A lone leucine, set in a loop just past a helix, stood out in an otherwise largely polar site on the target, a CHAT domain-containing protein from Cyanophyceae. The binder was an antibody Fv. Nothing was measured in the laboratory: the structures were predicted, and each effect was judged by how a model rated the interface.

Target sequence: MSIPRIKSSPNILGGAYGNGNAKTGQIPLPATIKEVSAISNTFLNTVNLIESAFSFSATEVQTPKHNILHLATHAEFNGNPNTSFIYFGNGDTVSLSNIKDWKMSNIDLIVLSACQTGSGKLGNGIEILGFGYQVQLAGAKASIASLWKVNDEGTQALMKSFYENVKIGDRPTSEALRQAQIDTIHSQQFSHPFYWSAFILIGSGL

Starting design: VH: EVQLQESGPSLVKPSQTLSLTCSVTGDSVTDLFWSWIRKFPGNKLEYMGYISFSGRTQYHPSLKSRISITRDTSKNQYYLQLNSVTTEDTATYYCASGNGAVWGAGTTVTVSS VL: DIVLTQSPATLSVTPGDSVSLSCRASQSIDKSLHWYQQKSHESPRLLIKYASQLMSGIPSRFSGSGSGTDFTLSINSVETEDFGMYFCQQSKTNIYTFGGGTKLEIK

Predicted structure:
Amino acid sequence: MSIPRIKSSPNILGGAYGNGNAKTGQIPLPATIKEVSAISNTFLNTVNLIESAFSFSATEVQTPKHNILHLATHAEFNGNPNTSFIYFGNGDTVSLSNIKDWKMSNIDLIVLSACQTGSGKLGNGIEILGFGYQVQLAGAKASIASLWKVNDEGTQALMKSFYENVKIGDRPTSEALRQAQIDTIHSQQFSHPFYWSAFILIGSGL
Amino acid sequence: EVQLQESGPSLVKPSQTLSLTCSVTGDSVTDLFWSWIRKFPGNKLEYMGYISFSGRTQYHPSLKSRISITRDTSKNQYYLQLNSVTTEDTATYYCASGNGAVWGAGTTVTVSS
Amino acid sequence: DIVLTQSPATLSVTPGDSVSLSCRASQSIDKSLHWYQQKSHESPRLLIKYASQLMSGIPSRFSGSGSGTDFTLSINSVETEDFGMYFCQQSKTNIYTFGGGTKLEIK
Repeated sequence: MSIPRIKSSPNILGGAYGNGNAKTGQIPLPATIKEVSAISNTFLNTVNLIESAFSFSATEVQTPKHNILHLATHAEFNGNPNTSFIYFGNGDTVSLSNIKDWKMSNIDLIVLSACQTGSGKLGNGIEILGFGYQVQLAGAKASIASLWKVNDEGTQALMKSFYENVKIGDRPTSEALRQAQIDTIHSQQFSHPFYWSAFILIGSGL
Repeated sequence: EVQLQESGPSLVKPSQTLSLTCSVTGDSVTDLFWSWIRKFPGNKLEYMGYISFSGRTQYHPSLKSRISITRDTSKNQYYLQLNSVTTEDTATYYCASGNGAVWGAGTTVTVSS
Repeated sequence: DIVLTQSPATLSVTPGDSVSLSCRASQSIDKSLHWYQQKSHESPRLLIKYASQLMSGIPSRFSGSGSGTDFTLSINSVETEDFGMYFCQQSKTNIYTFGGGTKLEIK
């Protein structure tokens, strides 16, 4: 089985919802905006949808035009796929159970860089494997998502290192993530396993 | 607001090394990718290379043997060094953000004996 | 190497005219094509990225279109501040390349 490779100049769709909604317990995630900005600085072939412009309909329309989907946003995973949601900046949601209906046949990688808010509880590995399964059914080749809640700054640091390793390392997605985790281990601020071990890669042949 | 400013010599002799500095304000040199681009007489633009978040570099293949891009995080600067210059290296040199949204004013360097 | 060919090399127009500038790639670059403006004694300014995405602060009279190998920058009703050089740039490869430029000048 071949190891999937990101194209040398991928087309990346970035979505950022950082403002949150205090009424629902969503605290601000200002690093989400910085995260997608760093991606667009790294890869010029990037379209970013920010805050209210980051709607599900806009994301869905753009999906066939891109190889990588990067969602830096709020999520709530609670063990029930019908009430576990990925949030969009305009108030749209996509439930874990409905991700399979999102046409992703052109997507090599979807990254869910989400901080769960509200409950403080993290999804267990079953919800994240369910996310990976649903995006595979939707047509995506691979996904990266968190196993538990990580703070906003730690998520940004890992993701910046990941995309740097994609751009410069010319290496498979799994190796780029592994190197980003190694880089995070060697940092003073985020060396604890809580930060770098939260993210897993899910996908056939990865 | 990110701002970039080039500095360095305006005249360099053939076979010498061209050294330029880009001073970055409004963002950290470690937060973005940063590039060097030059414009030759006759309006031809060439993307010379970049330096990444972690200090890793990529260079135009025709320049690989002679170019170095480095940085100094304490001064918030990054640098171009181009070895063994010839008159064909006469150009206006620009520093720029990796996405091309922000450019320095440019500095004209003439290579002549 | 991806070569970008811009045409025409020079375009002489009167303010108020509408114009189109062409950029042709030697191989498909999907939508990985960007447009810059450079006026005399200024640095380049990114106008349009990703073939058609207008940058913040750029007047709406500018638009871009195309995919694959053929790309167009359009200026509806040229204004006097629009005269200068226009460059296309591809980002399909890791090290970018630029077109030779089109000079937009007053007739």

Numbering runs sequentially along each chain. Binder residues are marked HC (heavy chain) or LC (light chain), and unmarked residues belong to the target.

In the starting model, the leucine, Leu44, lay against LC His34, LC Ser91 and LC Tyr96. HC Phe33 bridged two helical stretches, touching Thr42 on one and Glu164, Lys167 and Ile168 on the other, while CDR-H2 supplied hydrogen bonds to Glu164. This design was the first template, the running best against which a trial was compared.

Trial 1, HC p.Ser54Arg + HC p.Asn99Thr + LC p.Ser91Met, was predicted to bind much more weakly. In the template, HC Ser54 hydrogen-bonded to Glu164, HC Asn99 paired backbone to backbone with Asn41, and LC Ser91 bonded to Ser9 and Asn45. The variant could not be placed reliably. Bulkier or branched side chains may have disturbed these close polar contacts, but no single mutation could be blamed.

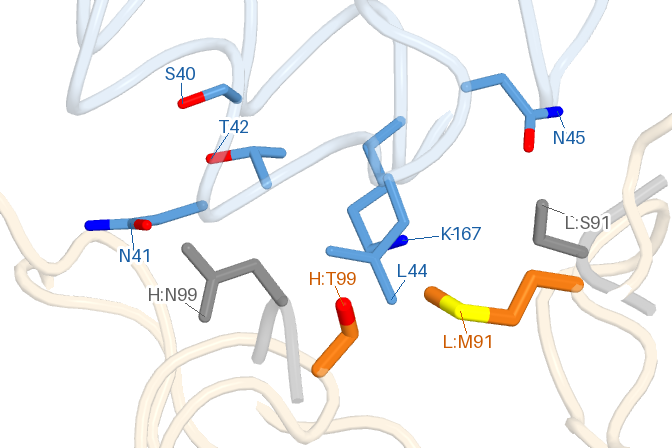
LC p.Ser91Met and HC p.Asn99Thr near Asn41, Leu44 and Asn45, with old side chains gray, new ones orange and target residues blue. Throughout, dashed lines are the polar contacts of just the one model drawn; the description keeps to bonds found in a majority of the models.

In trial 2, HC p.Asn99Leu alone gave a design predicted to bind far more weakly. The contacts of this CDR-H3 residue with Asn41 gave way to an uncertain pose. Leucine is close to asparagine in size and can make the same backbone bond, so the amide's shape and polarity probably mattered beside this polar helix.

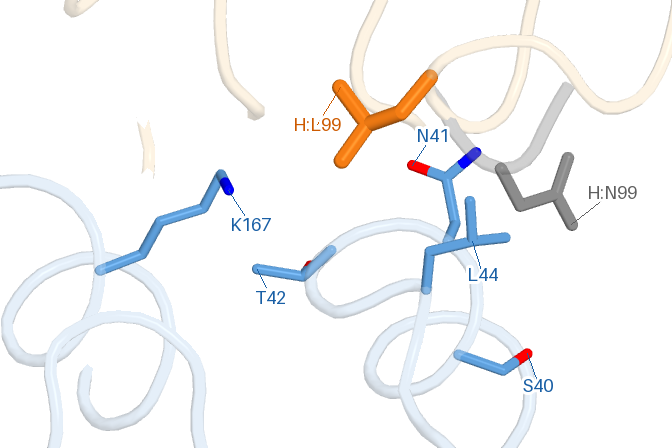
HC p.Asn99Leu, laid onto the template's pose, near Ser40, Asn41 and Thr42.

For trial 3, HC p.Asn99Ser + LC p.Leu54Ser + LC p.Asn94Pro, much weaker binding was predicted. No dependable arrangement emerged. LC Leu54 had made no lasting contact and LC Asn94 had only grazed Lys167, which made the loss of HC Asn99 the likeliest cause, although proline could also have distorted CDR-L3.

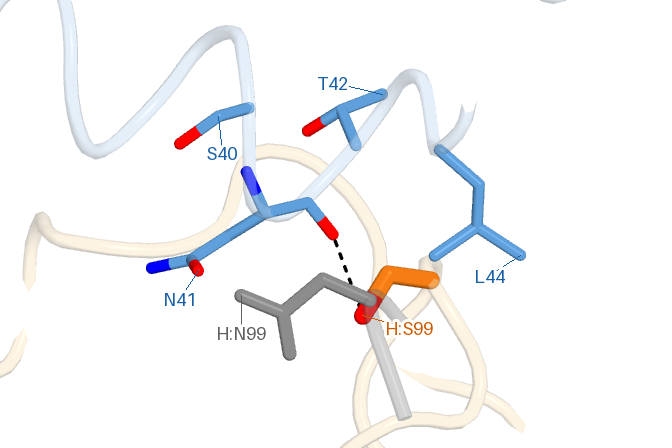
HC p.Asn99Ser near Ser40, Asn41, Thr42 and Leu44.

Trial 4 combined HC p.Asp31Tyr + LC p.His34Ile + LC p.Thr93Ser and was predicted to bind more weakly. HC Asp31 had formed a salt bridge with Lys160, which uncharged tyrosine cannot do. LC His34 had rested against Leu44, while LC Thr93 only brushed Ser9. The variant's position was too uncertain to show which change mattered.

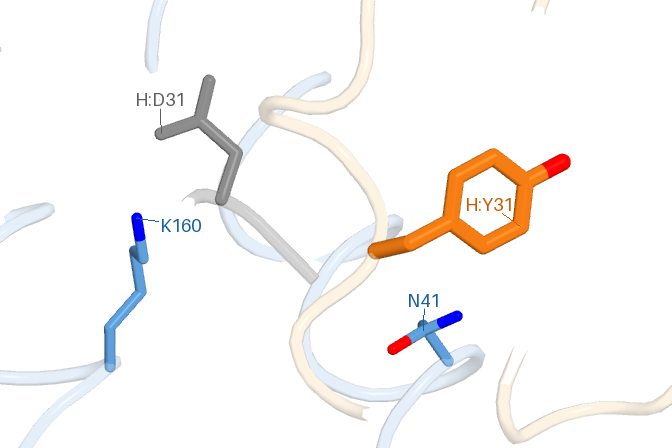
HC p.Asp31Tyr, laid onto the template's pose, near Asn41 and Lys160.

With HC p.Phe33Met + HC p.Gly98Val + LC p.Asn94Ser, trial 5 was predicted to bind about as tightly as the template. HC Met33 kept the backbone bond to Asn41 and the packing with Thr42 and Glu164, but lost Lys167 and Ile168. The other new side chains hardly met the target. Fresh contacts from HC Gln58 to Ile168 and LC Lys92 to Ser8 may have offset the loss. The starting design remained the template.

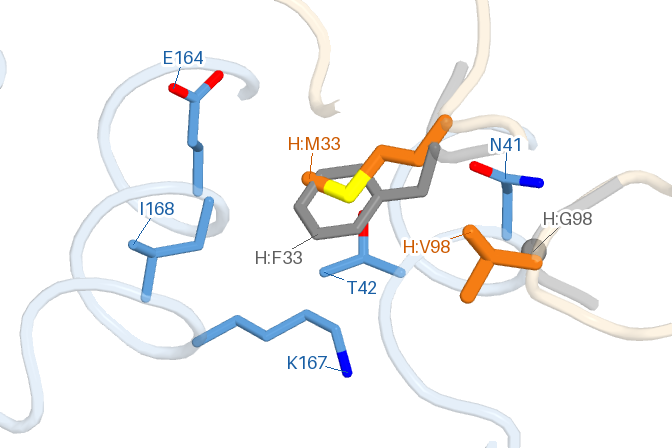
HC p.Phe33Met and HC p.Gly98Val near Asn41, Thr42, Glu164, Lys167 and Ile168.

Trial 6, HC p.Phe33Trp, was predicted to bind more tightly. In CDR-H1, tryptophan kept all the phenylalanine's contacts, added packing with Asn41 and hydrogen-bonded to Thr42. Indole offers a broad face and an NH donor, which plausibly suited a surface where a hydroxyl lay beside the carbon chains of Lys167 and Ile168. HC Asp31 also gained a salt bridge with Lys34, though HC Tyr50 lost touch with Lys167 and Ile168. This variant became the template.

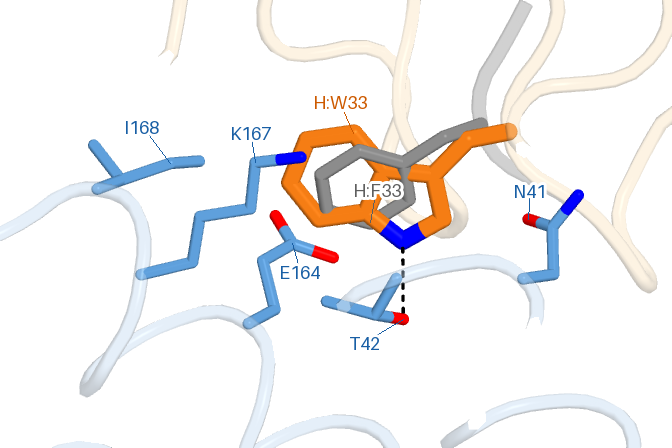
HC p.Phe33Trp near Asn41, Thr42, Glu164, Lys167 and Ile168.

In trial 7, LC p.Gln53Glu left predicted binding essentially unchanged. The CDR-L2 glutamine had only skimmed Thr46 and Val47, and glutamate made no persistent contact. The added charge apparently had no partner at this edge, and the mutation was not kept.

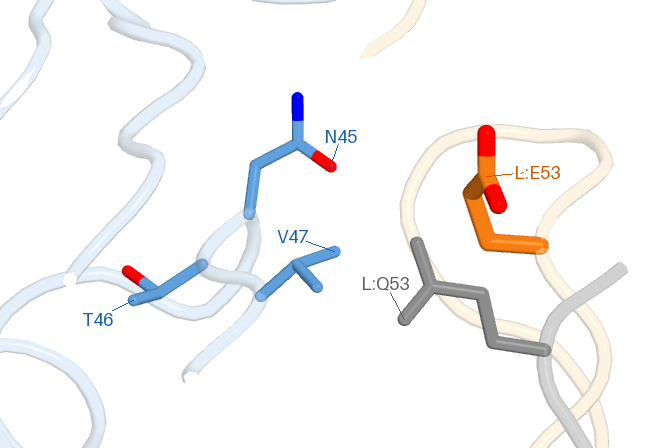
LC p.Gln53Glu near Asn45, Thr46 and Val47.

Trial 8 brought HC p.Gly98Phe + LC p.Met55Ile + LC p.Asn94Ser, a combination predicted to bind more tightly. Where glycine had scarcely reached Asn41, HC Phe98 lay against Asn41, Thr42 and Lys167, and neighbouring HC Asn99 gained a hydrogen bond to the Ser40 backbone. LC position 55 stayed clear of the target. LC Ser94 gave up the asparagine's contacts with Lys167, and HC Trp33 lost its bond to Thr42. A ring filling space that valine had not reached was the most plausible source of the gain, though it was not tested alone. All three mutations entered the template.

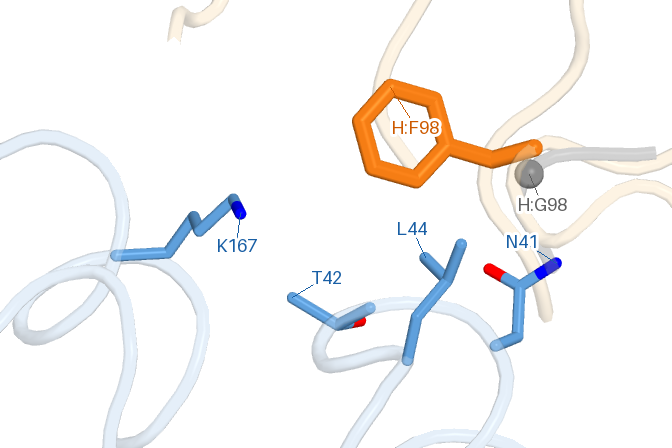
HC p.Gly98Phe near Asn41, Thr42, Leu44 and Lys167.

Trial 9, HC p.Trp33His + HC p.Phe53Glu + HC p.Asn99Ser, was predicted to bind much more weakly. The model found no settled placement. Histidine shrank the ring bridging the helices, and serine removed the amide near Ser40. Glutamate replaced a ring that had covered Lys160 and Glu164, risking repulsion from the latter. Any of these could have contributed.

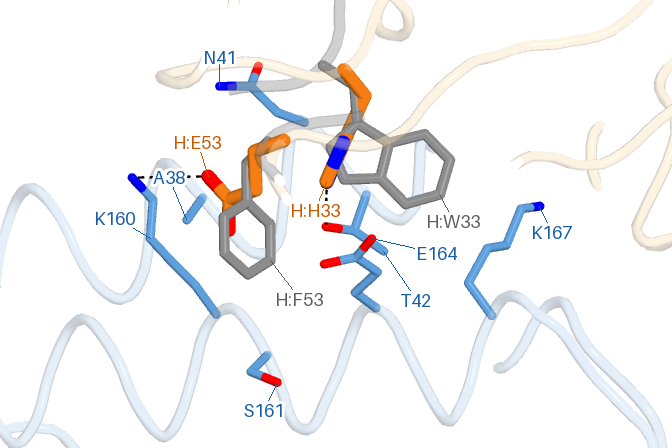
HC p.Trp33His and HC p.Phe53Glu near Thr42, Lys160, Glu164 and Lys167.

The design in trial 10, HC p.Ser52Asn + HC p.Phe53Leu + HC p.Phe98Tyr, was predicted to bind far more weakly. HC Asn52 still bonded to Glu164, and HC Leu53 still touched Lys160 and Glu164. However, HC Tyr98 kept Asn41 while losing Thr42 and Lys167, and the unmutated HC Arg56 lost its salt bridge with Glu164, its bond to Asn165 and its contact with Ile168. These conservative changes may have shifted CDR-H2 or left the new hydroxyl poorly accommodated; their effects could not be separated.

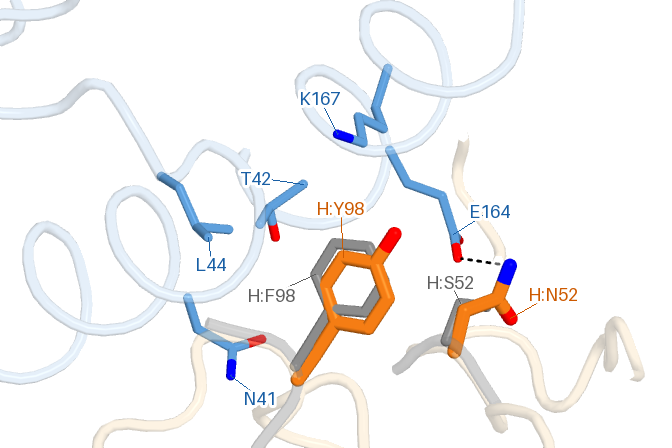
HC p.Phe98Tyr and HC p.Ser52Asn near Asn41, Thr42, Glu164 and Lys167.

Trial 11 tested LC p.Leu54Ser, and predicted binding stayed about the same. Neither side chain engaged the target, and a new salt bridge elsewhere, from HC Asp27 to Lys34, brought no evident benefit. The mutation was dropped, but its neutrality here suggested that it had not caused the decline in trial 3.

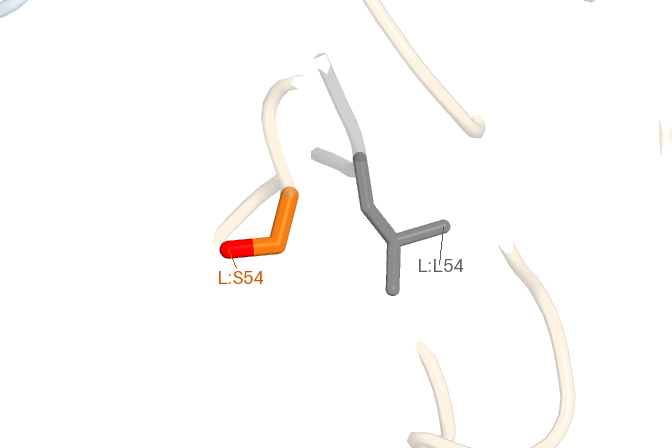
LC p.Leu54Ser, with no target residue close enough to be drawn.

In trial 12, HC p.Gly100Leu + HC p.Ala101Leu + LC p.Ser91Asp was predicted to bind more tightly. HC Leu101 reached Leu44, which alanine had not. HC Leu100 stayed off the target, and LC Asp91, like the serine in this template, made only glancing contact. Elsewhere, framework residue LC Lys49 came against Leu44 and bonded to its backbone, and HC Trp33 regained its bond to Thr42, while LC Tyr50 lost one to Asn11. Better burial of the hydrophobic Leu44 was a reasonable explanation, though no mutation was isolated. The three were carried forward together.

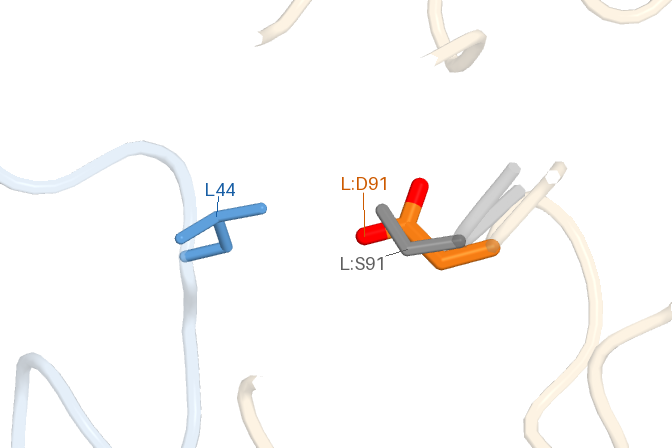
LC p.Ser91Asp near Leu44.

Trial 13, HC p.Asn99Ser on its own, was predicted to bind more weakly. Serine still touched Asn41 and Leu44 but lost the hydrogen bond to the Ser40 backbone. It is polar too, but was probably too short to stand in for the amide.

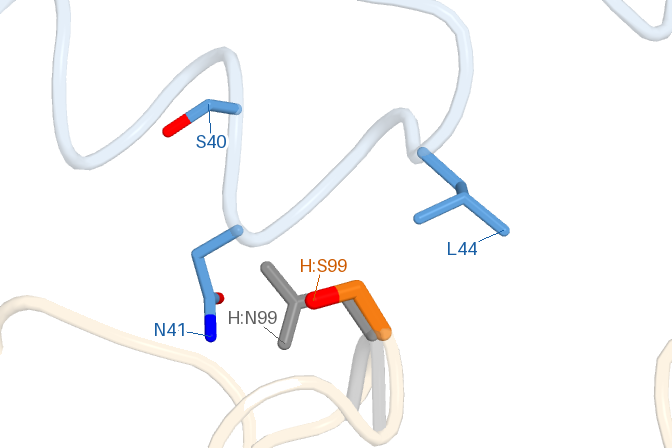
HC p.Asn99Ser near Ser40, Asn41 and Leu44.

For trial 14, HC p.Leu32Asn + HC p.Asn99Tyr + LC p.Tyr50Ile, the prediction was weaker binding. HC Tyr99 spread across Asn41 to Leu44 and bonded to Lys167 and the Thr42 backbone, but lost the Ser40 bond. HC Asn32 no longer touched Ala38, whereas LC Ile50 preserved contact with Leu44 and Asn45. HC Trp33 lost its backbone bond to Asn41, though HC Asp31 gained one, and HC Phe98 parted from Asn41 and Thr42. The large tyrosine may have won its contacts by displacing its neighbours.

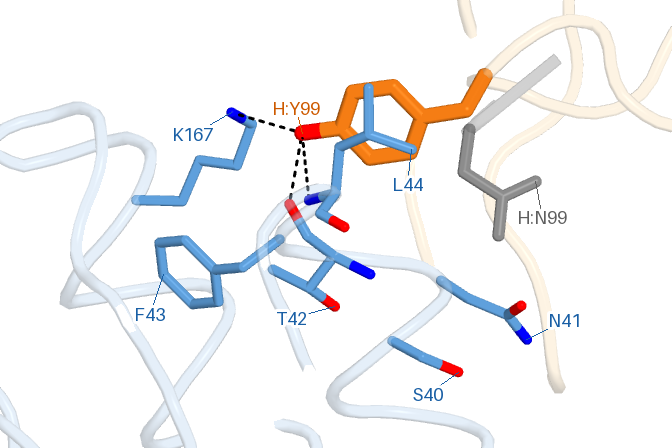
HC p.Asn99Tyr near Ser40, Asn41, Thr42, Phe43, Leu44 and Lys167.

The best design was that of trial 12, which had a confidently modelled interface and was predicted to bind much more tightly than the start. It carried HC p.Phe33Trp + HC p.Gly98Phe + HC p.Gly100Leu + HC p.Ala101Leu + LC p.Met55Ile + LC p.Ser91Asp + LC p.Asn94Ser.

Final design: VH: EVQLQESGPSLVKPSQTLSLTCSVTGDSVTDLWWSWIRKFPGNKLEYMGYISFSGRTQYHPSLKSRISITRDTSKNQYYLQLNSVTTEDTATYYCASFNLLVWGAGTTVTVSS VL: DIVLTQSPATLSVTPGDSVSLSCRASQSIDKSLHWYQQKSHESPRLLIKYASQLISGIPSRFSGSGSGTDFTLSINSVETEDFGMYFCQQDKTSIYTFGGGTKLEIK

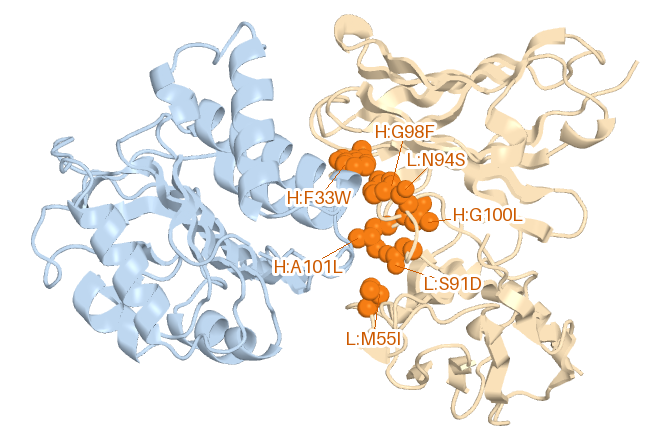
The final complex, with the target pale blue, the binder pale orange and side chains that differ from the start as orange spheres.

For this target, the predictions favored large aromatic side chains across Thr42 and Lys167: tryptophan at HC 33, supported by a single mutation, and phenylalanine at HC 98, supported only in combination. They favored asparagine at HC 99, beside Ser40 and Asn41, since every variant that replaced it was predicted to bind more weakly. Leu44 appeared best served by close packing, from HC Leu101 together with LC His34, LC Leu46, LC Lys49 and LC Tyr50.

The favored designs also kept an acid at HC 31 for Lys160 and Lys34, and a ring at HC 53 over Lys160 and Glu164. They met Glu164 with small hydroxyls at HC 52 and HC 54 and an arginine at HC 56, though none of these residues was tested alone. The changes tried at LC 53 and LC 54 offered no predicted gain. The predictions argued against replacing HC Asn99, disturbing the CDR-H2 network around Glu164, or adding bulk at the cost of established contacts along Asn41 and Thr42.